Mutational analysis of a nanobody designed against a Spirochaetota pseudouridine synthase

Target, pseudouridine synthase (possibly a single domain) from unclassified Spirochaetota: MNDNIRLQKFLSERGVASRRKAEELIISGKIKVNGVVADKLGVKVSANDIVEYDGKILKSVDKVYIVLNKPKNYICSRDAQFNRKSVYDIIREDKKIFTVGRLDYLSEGLIILTNDGDFANGVIHPSKGVKKEYIVESDQKPSANMIKNFINGVNIGDITYKASNIVKTGDSNVLRITLAEGKKREIREVYKFFGLKIKRLLRDKIGKMSLDDLKLSSGEFRYMTKNELEGYIYGNI

Starting nanobody: QVQLQESGGGLVQAGGSLRLSCAVSGITVSTYNLYWYRQAPGKQRELVAIIATNGYIRYADSAKGRFTISRDNTKNTVYLQMDNLKPEDTAVYYCNAVRGLTDYWGQGTQVTVSS

Here is the predicted structure of the unmutated complex.
């Protein structure tokens, strides 16, 4: 067992607050460790320490792993500013779960939800090499020039967008695009730059995990164990 | 028409047991994620237990170790066995079935636990 994690990470893993807000709680003197106020950043705790917030001892939290086929017109955040439906309206889980990565409001497909921050980092972090595959339908046939530039790297403003792979499908308006990076709205920005309107953007794979293997329809979700989910994503566990 | 009909609620002394049933018609329970929720007066509705299509089961912390969710696919019925009941368990209990964007709710059954 790793005995030493930072107190703000401990609080975040228990759903008390984001890491940033947890630091505020620590500095303001609202956290006790083993009965003593812990008001300095850099305090580390283990599973054996007793941590209190607001007079309550923080309990161990079971880890939850969920895979959702996100429908169109749902956001991945709890952002009330848009008064939009979110994936959290579909998955009414009492644990403080979060999405692993994001899909835009109009995008569809595979998204993972969990309260396991270390697992989530292992899937999202670029150094881990987990690729995502998308089925992208546009209003007109993408040009060979668009495909070539996206594969080689296309500069749009200050950002370079590069697909790992693009495969033509049997429908001339539909491409399968593989991304190894998580740049914001990447496919949408590239399509806009080349004058293409996206009719459908579907993430159908995360690593080796595919919608076809899971047989999830739009809006359906499945609970999994950590080992089961890792087996789907990495294809060998 | 889809109907979820809860039954088995009532008055029970603390430490007692109740078995709630949710008889379902119009859908096949094995193809839905199935939930029990409860709502005490003046409080928000809260999750109690989940049994998913693949048999995955999870309990809220307040129910863990005391409550057991199950289903009988031949009777198209979902159950909640509630043991060692406490006054804090007093609430209306609702059955809920979810598939994709479709969900169905029962009318609820009252559970009252006296001290």
């Amino acid at each position: 067992m790793n005995d030493n994690i930072r107190l703000q990470k401990f609080l975040s893993e228990r759903g008390v607050a984001s890491r940033r807000k947890a630091e505020e709680l620590i500095i303001s003197g609202k956290i006790k460790v083993n009965g003593v106020v812990a008001d300095k950043l850099g305090v580390k705790v283990s599973a054996n320490d007793i941590v209190e917030y607001d007079g309550k001892i923080l309990k161990s939290v079971d880890k939850v792993y969920i895979v959702l086929n996100k429908p169109k017109n749902y956001i991945c955040s709890r952002d009330a500013q848009f008064n939009r439906k979110s994936v959290y309206d579909i998955i009414r889980e009492d644990k403080k779960i979060f999405t692993v990565g994001r899909l835009d409001y109009l995008s569809e497909g595979l998204i993972i939800l969990t309260n396991d921050g270390d697992f989530a980092n292992g899937v999202i972090h670029p150094s881990k090499g987990v690729k995502k595959e998308y089925i992208v339908e546009s209003d007109q046939k993408p040009s060979a020039n668009m495909i070539k530039n996206f594969i080689n790297g296309v500069n749009i403003g200050d950002i370079t967008y590069k697909a790992s792979n693009i495969v033509k499908t049997g429908d001339s308006n539909v491409l399968r695009i593989t991304l190894a990076e998580g740049k914001k709205r990447e496919i949408r920005e590239v399509y806009k730059f080349f004058g293409l309107k996206i009719k459908r953007l579907l993430r159908d794979k995360i690593g080796k995990m595919s919608l076809d293997d899971l047989k999830l329809s739009s809006g359906e979700f499945r609970y999994m164990t950590k080992n089961e989910l890792e087996g789907y994503i990495y294809g060998n566990i | 028409q889809v109907q979820l009909q809860e039954s088995g609620g009532g008055l029970v002394q603390a430490g007692g047991s109740l078995r709630l049933s949710c008889a379902v018609s119009g859908i096949t329970v094995s193809t839905y994620n199935l939930y029990w929720y409860r709502q005490a007066p003046g409080k928000q509705r809260e999750l109690v237990a989940i049994i998913a299509t693949n048999g995955y089961i999870r309990y809220a912390d307040s129910a863990k170790g005391r409550f057991t969710i199950s289903r009988d696919n031949t009777k198209n019925t979902v159950y909640l066995q509630m043991d060692n009941l406490k006054p804090e368990d007093t609430a209306v209990y609702y059955c809920n079935a979810v598939r994709g964007l479709t969900d169905y709710w029962g009318q609820g059954t009252q559970v009252t636990v006296s001290s």

The modelled site comprises the target strand from Gly219 to Tyr223, nearby Ile90 and Glu228, and a charged loop from Arg92 to Lys95. Numbering is sequential along each chain, and all mutations are in the binder. Every structure, gain, loss and neutral effect described here is computed rather than measured.

Variant 1 carries p.Asn33Met in CDR1, where asparagine rests against target Phe221. The mutation is predicted to be strongly deleterious. No reliable binding mode emerges, possibly because the longer, nonpolar side chain fits poorly.

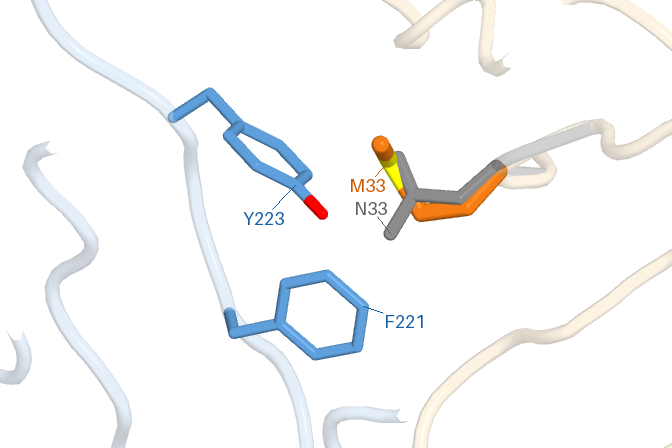
p.Asn33Met overlaid on the earlier pose near target Phe221 and Tyr223, with the old side chain gray, the new one orange and target residues blue. Dashes in these pictures mark polar contacts in a single prediction; the description keeps to bonds found in a majority of the models.

Variant 2, p.Arg58Pro, replaces a CDR2 arginine that forms salt bridges with target Glu93 and Asp94 and lies against the like-charged target Lys95. It is computed to be highly unfavorable. The binder cannot be placed with confidence; proline offers no charge to the acidic pair and may also distort the backbone.

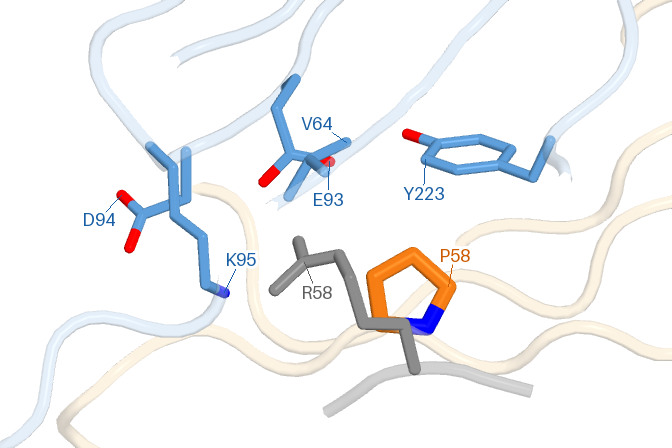
p.Arg58Pro with target Val64, Glu93, Asp94, Lys95 and Tyr223.

Variant 3, p.Arg58Asp, reverses the charge of the same salt-bridging residue. The predicted effect is strongly negative. The complex is again uncertain, and repulsion from target Glu93 and Asp94 plausibly outweighs any attraction to target Lys95.

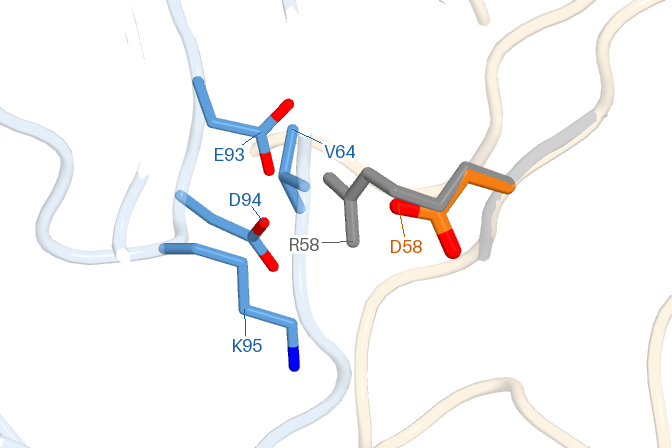
p.Arg58Asp overlaid on the earlier pose near target Val64, Glu93, Asp94 and Lys95.

Variant 4, p.Asn33Val, revisits the asparagine beside target Phe221. It is far inferior by the score, so the starting design remains the current lead. No dependable pose is obtained. Since both a long and a compact hydrophobic residue fare badly, the polarity or shape of asparagine probably matters.

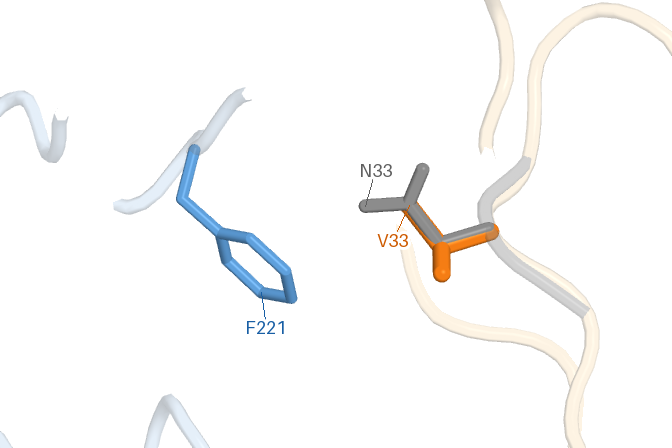
p.Asn33Val overlaid on the earlier pose beside target Phe221.

Variant 5, p.Gly100Ala, adds a methyl group to a CDR3 glycine that grazes target Ile90, Ser218, Gly219 and Glu220. It is predicted to be roughly neutral and is not retained. Alanine settles against target Gly219, suggesting room for a small side chain but little reward for it.

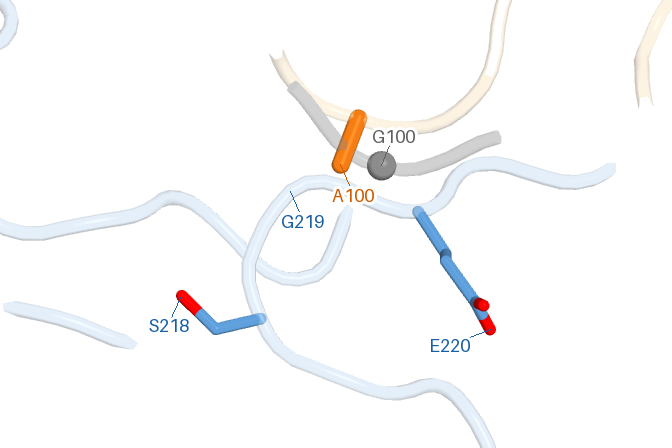
p.Gly100Ala with target Ser218, Gly219 and Glu220.

Variant 6, p.Asp103Pro, changes a CDR3 aspartate that forms a salt bridge with target Arg92. It is computed to be favorable and becomes the current lead. Proline only brushes that arginine, while binder Leu101 exchanges contact with target Tyr74 for target Gly219. These contacts do not readily explain the gain; proline may stiffen the loop in a useful conformation.

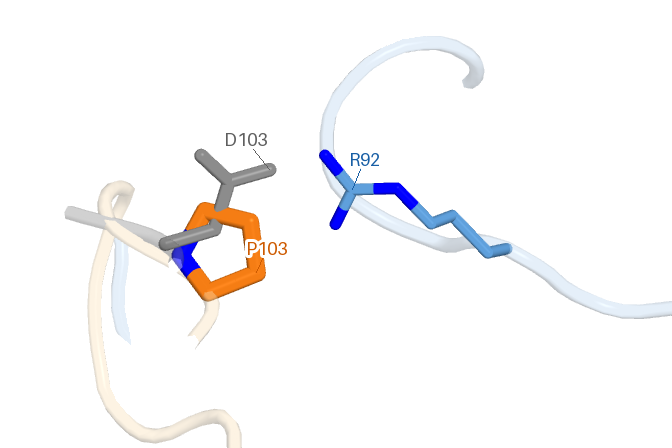
p.Asp103Pro with target Arg92.

Variant 7 introduces p.Tyr56Leu in CDR2, where tyrosine leans on target Tyr223. The predicted effect is positive, and the mutation joins p.Asp103Pro in the current lead. Leucine makes only glancing contact with target Met224 and Thr225, but binder Tyr35 gains a hydrogen bond to target Tyr223. Removing the bulky ring may let that target tyrosine sit better against the binder.

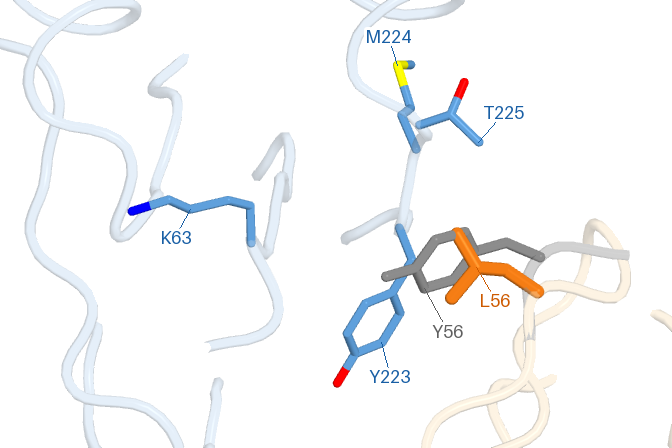
p.Tyr56Leu with target Lys63, Tyr223, Met224 and Thr225.

Variant 8, p.Arg58Asn, puts a neutral amide in place of the arginine, which now touches target Val64 while still pairing with target Glu93 and Asp94. It is predicted to be severely deleterious. Asparagine hydrogen-bonds to target Lys95, but both salt bridges disappear, as do the links from binder Tyr35 to target Tyr223 and binder Asp61 to target Lys95. All three replacements point to a need for a long, positive side chain here.

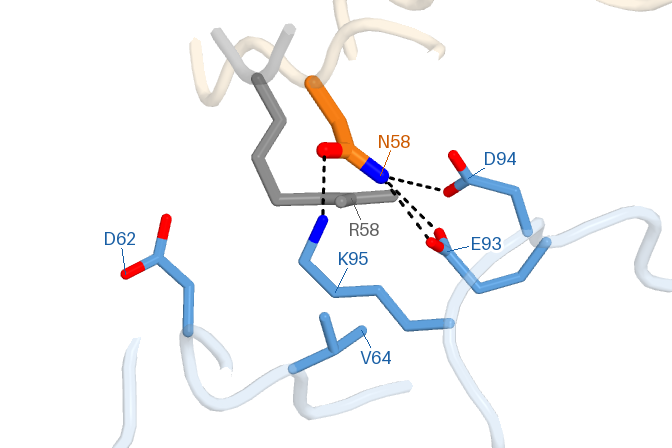
p.Arg58Asn with target Asp62, Val64, Glu93, Asp94 and Lys95.

Variant 9, p.Thr53Trp, enlarges a CDR2 residue that just reaches target Arg222. It is inferior to the current lead by the score. Tryptophan lies against target Leu216 and Arg222, and binder Arg99 gains a backbone hydrogen bond with target Phe221, but binder Tyr35 loses its bond to target Tyr223. Accommodating the indole may shift the binder at a cost the added packing does not repay.

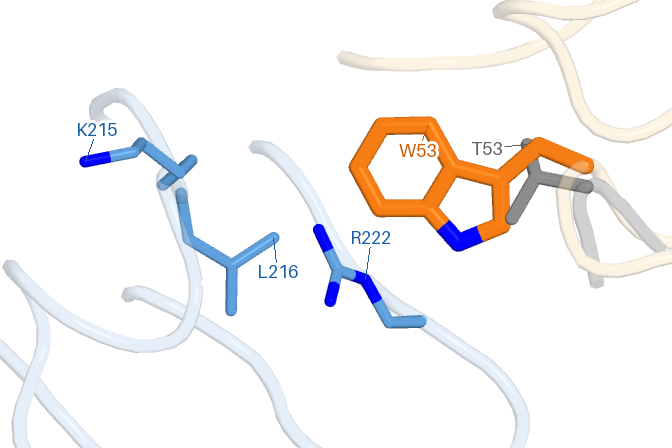
p.Thr53Trp with target Lys215, Leu216 and Arg222.

Variant 10, p.Gly100His, alters the glycine that now skims target Gly219 and Glu220. The predicted effect is negative. Histidine hydrogen-bonds to target Ser217 and presses on target Glu220, against which binder Arg99 no longer packs; binder Arg58 gains contact with target Lys95. Given that alanine is tolerated, the larger ring probably crowds its neighbor in the loop.

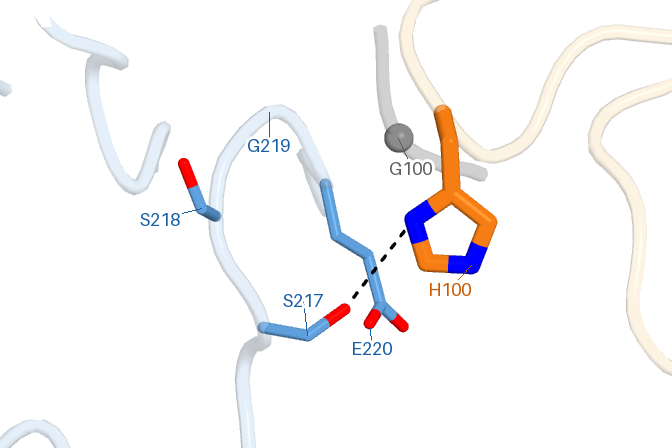
p.Gly100His with target Ser217, Ser218, Gly219 and Glu220.

Variant 11 carries p.Ile50Met, at a CDR2 position that supports target Tyr223. It is computed to be unfavorable. Methionine keeps this contact and binder Arg99 gains the backbone bond to target Phe221, but target Tyr223 loses its hydrogen bond with binder Tyr35 and its packing with binder Asn33. The stiffer, branched isoleucine may hold the ring in a better position.

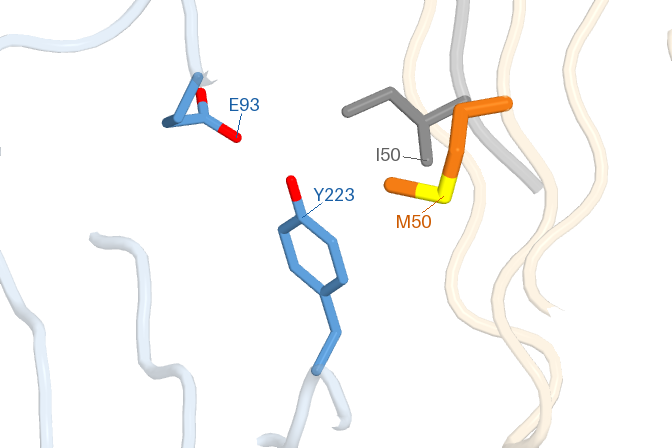
p.Ile50Met with target Glu93 and Tyr223.

Variant 12, p.Asn54Tyr, replaces a CDR2 asparagine that hydrogen-bonds to target Glu228 and the backbone of target Tyr223. It is predicted to be deleterious. Tyrosine rests on target Arg222 and binder Leu56 meets target Tyr223, but both hydrogen bonds are lost. Packing appears to be a poor substitute for a small amide matched to these polar groups.

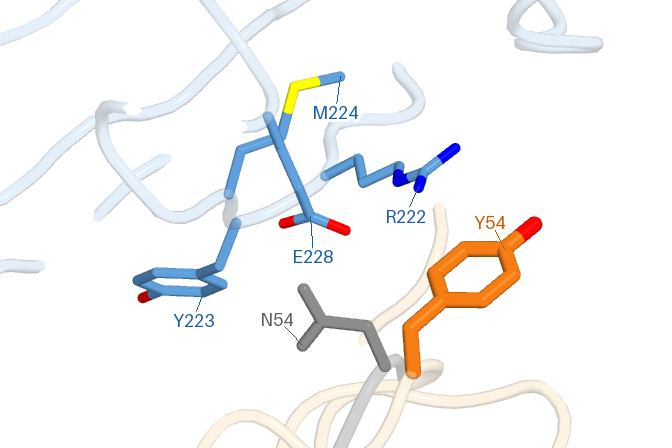
p.Asn54Tyr with target Arg222, Tyr223, Met224 and Glu228.

Variant 13, p.Leu101Phe, changes a CDR3 leucine nestled among target Pro71, Tyr74, Ile90 and Gly219. It is inferior by the score, leaving the current lead unchanged. Phenylalanine keeps most of these neighbors but trades target Ile90 for target Ser218. A flat ring may suit this largely nonpolar patch less well than a branched aliphatic chain.

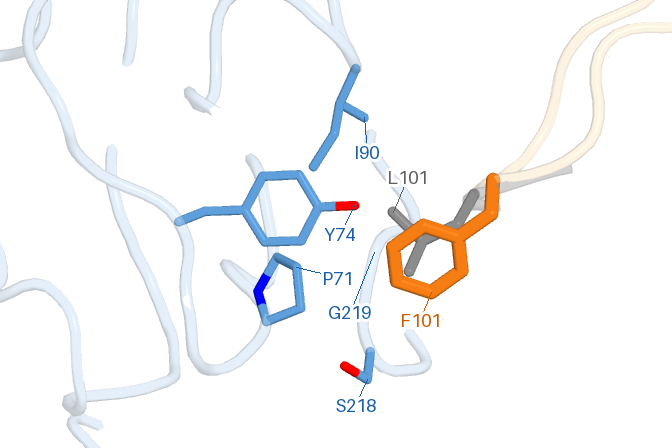
p.Leu101Phe with target Pro71, Tyr74, Ile90, Ser218 and Gly219.

Variant 14 introduces p.Val98Gln in CDR3, where valine contacts target Phe221. It is predicted to be beneficial and is retained. Glutamine preserves that contact and adds hydrogen bonds to target Arg92 and the backbone of target Ile90. Binder Arg99 gains the backbone bond with target Phe221 but stops packing against target Glu220, and binder Leu101 leaves target Pro71. The gain likely comes from a side chain long enough to reach polar partners while still covering the aromatic ring.

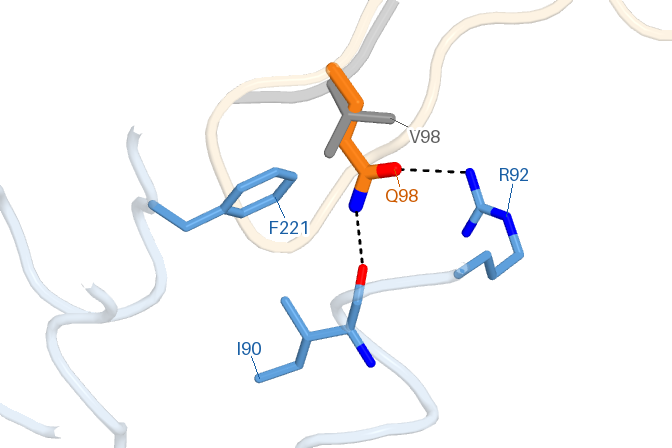
p.Val98Gln with target Ile90, Arg92 and Phe221.

The best design overall combines p.Tyr56Leu, p.Val98Gln and p.Asp103Pro. It is far superior to the starting nanobody by the score, and its interface is predicted with confidence.

Final nanobody: QVQLQESGGGLVQAGGSLRLSCAVSGITVSTYNLYWYRQAPGKQRELVAIIATNGLIRYADSAKGRFTISRDNTKNTVYLQMDNLKPEDTAVYYCNAQRGLTPYWGQGTQVTVSS

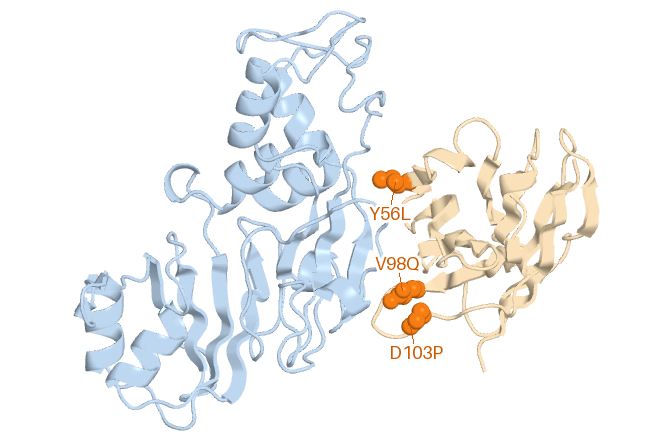
The final complex, with the target pale blue, the binder pale orange and the side chains that differ from the start as orange spheres.

For this target, the predictions favor a binder that engages both the charged loop and the strand. Binder Arg58 supplies the positive charge for target Glu93 and Asp94. Target Tyr223 is best served by branched hydrophobic packing from binder Ile50, hydrogen bonds from binder Tyr35 and Asn54, and a small amide at binder position 33, with leucine preferred to tyrosine at position 56. In CDR3, the predictions favor glutamine at 98, glycine or alanine at 100, leucine at 101 and proline at 103, alongside the unvaried Arg99, which pairs with target Glu220.

They disfavor removing the charge at binder position 58, methionine or valine at 33, methionine at 50, and the aromatic residues tried at 53, 54, 100 and 101. New contacts tend not to help when they displace the hydrogen bonds around target Tyr223.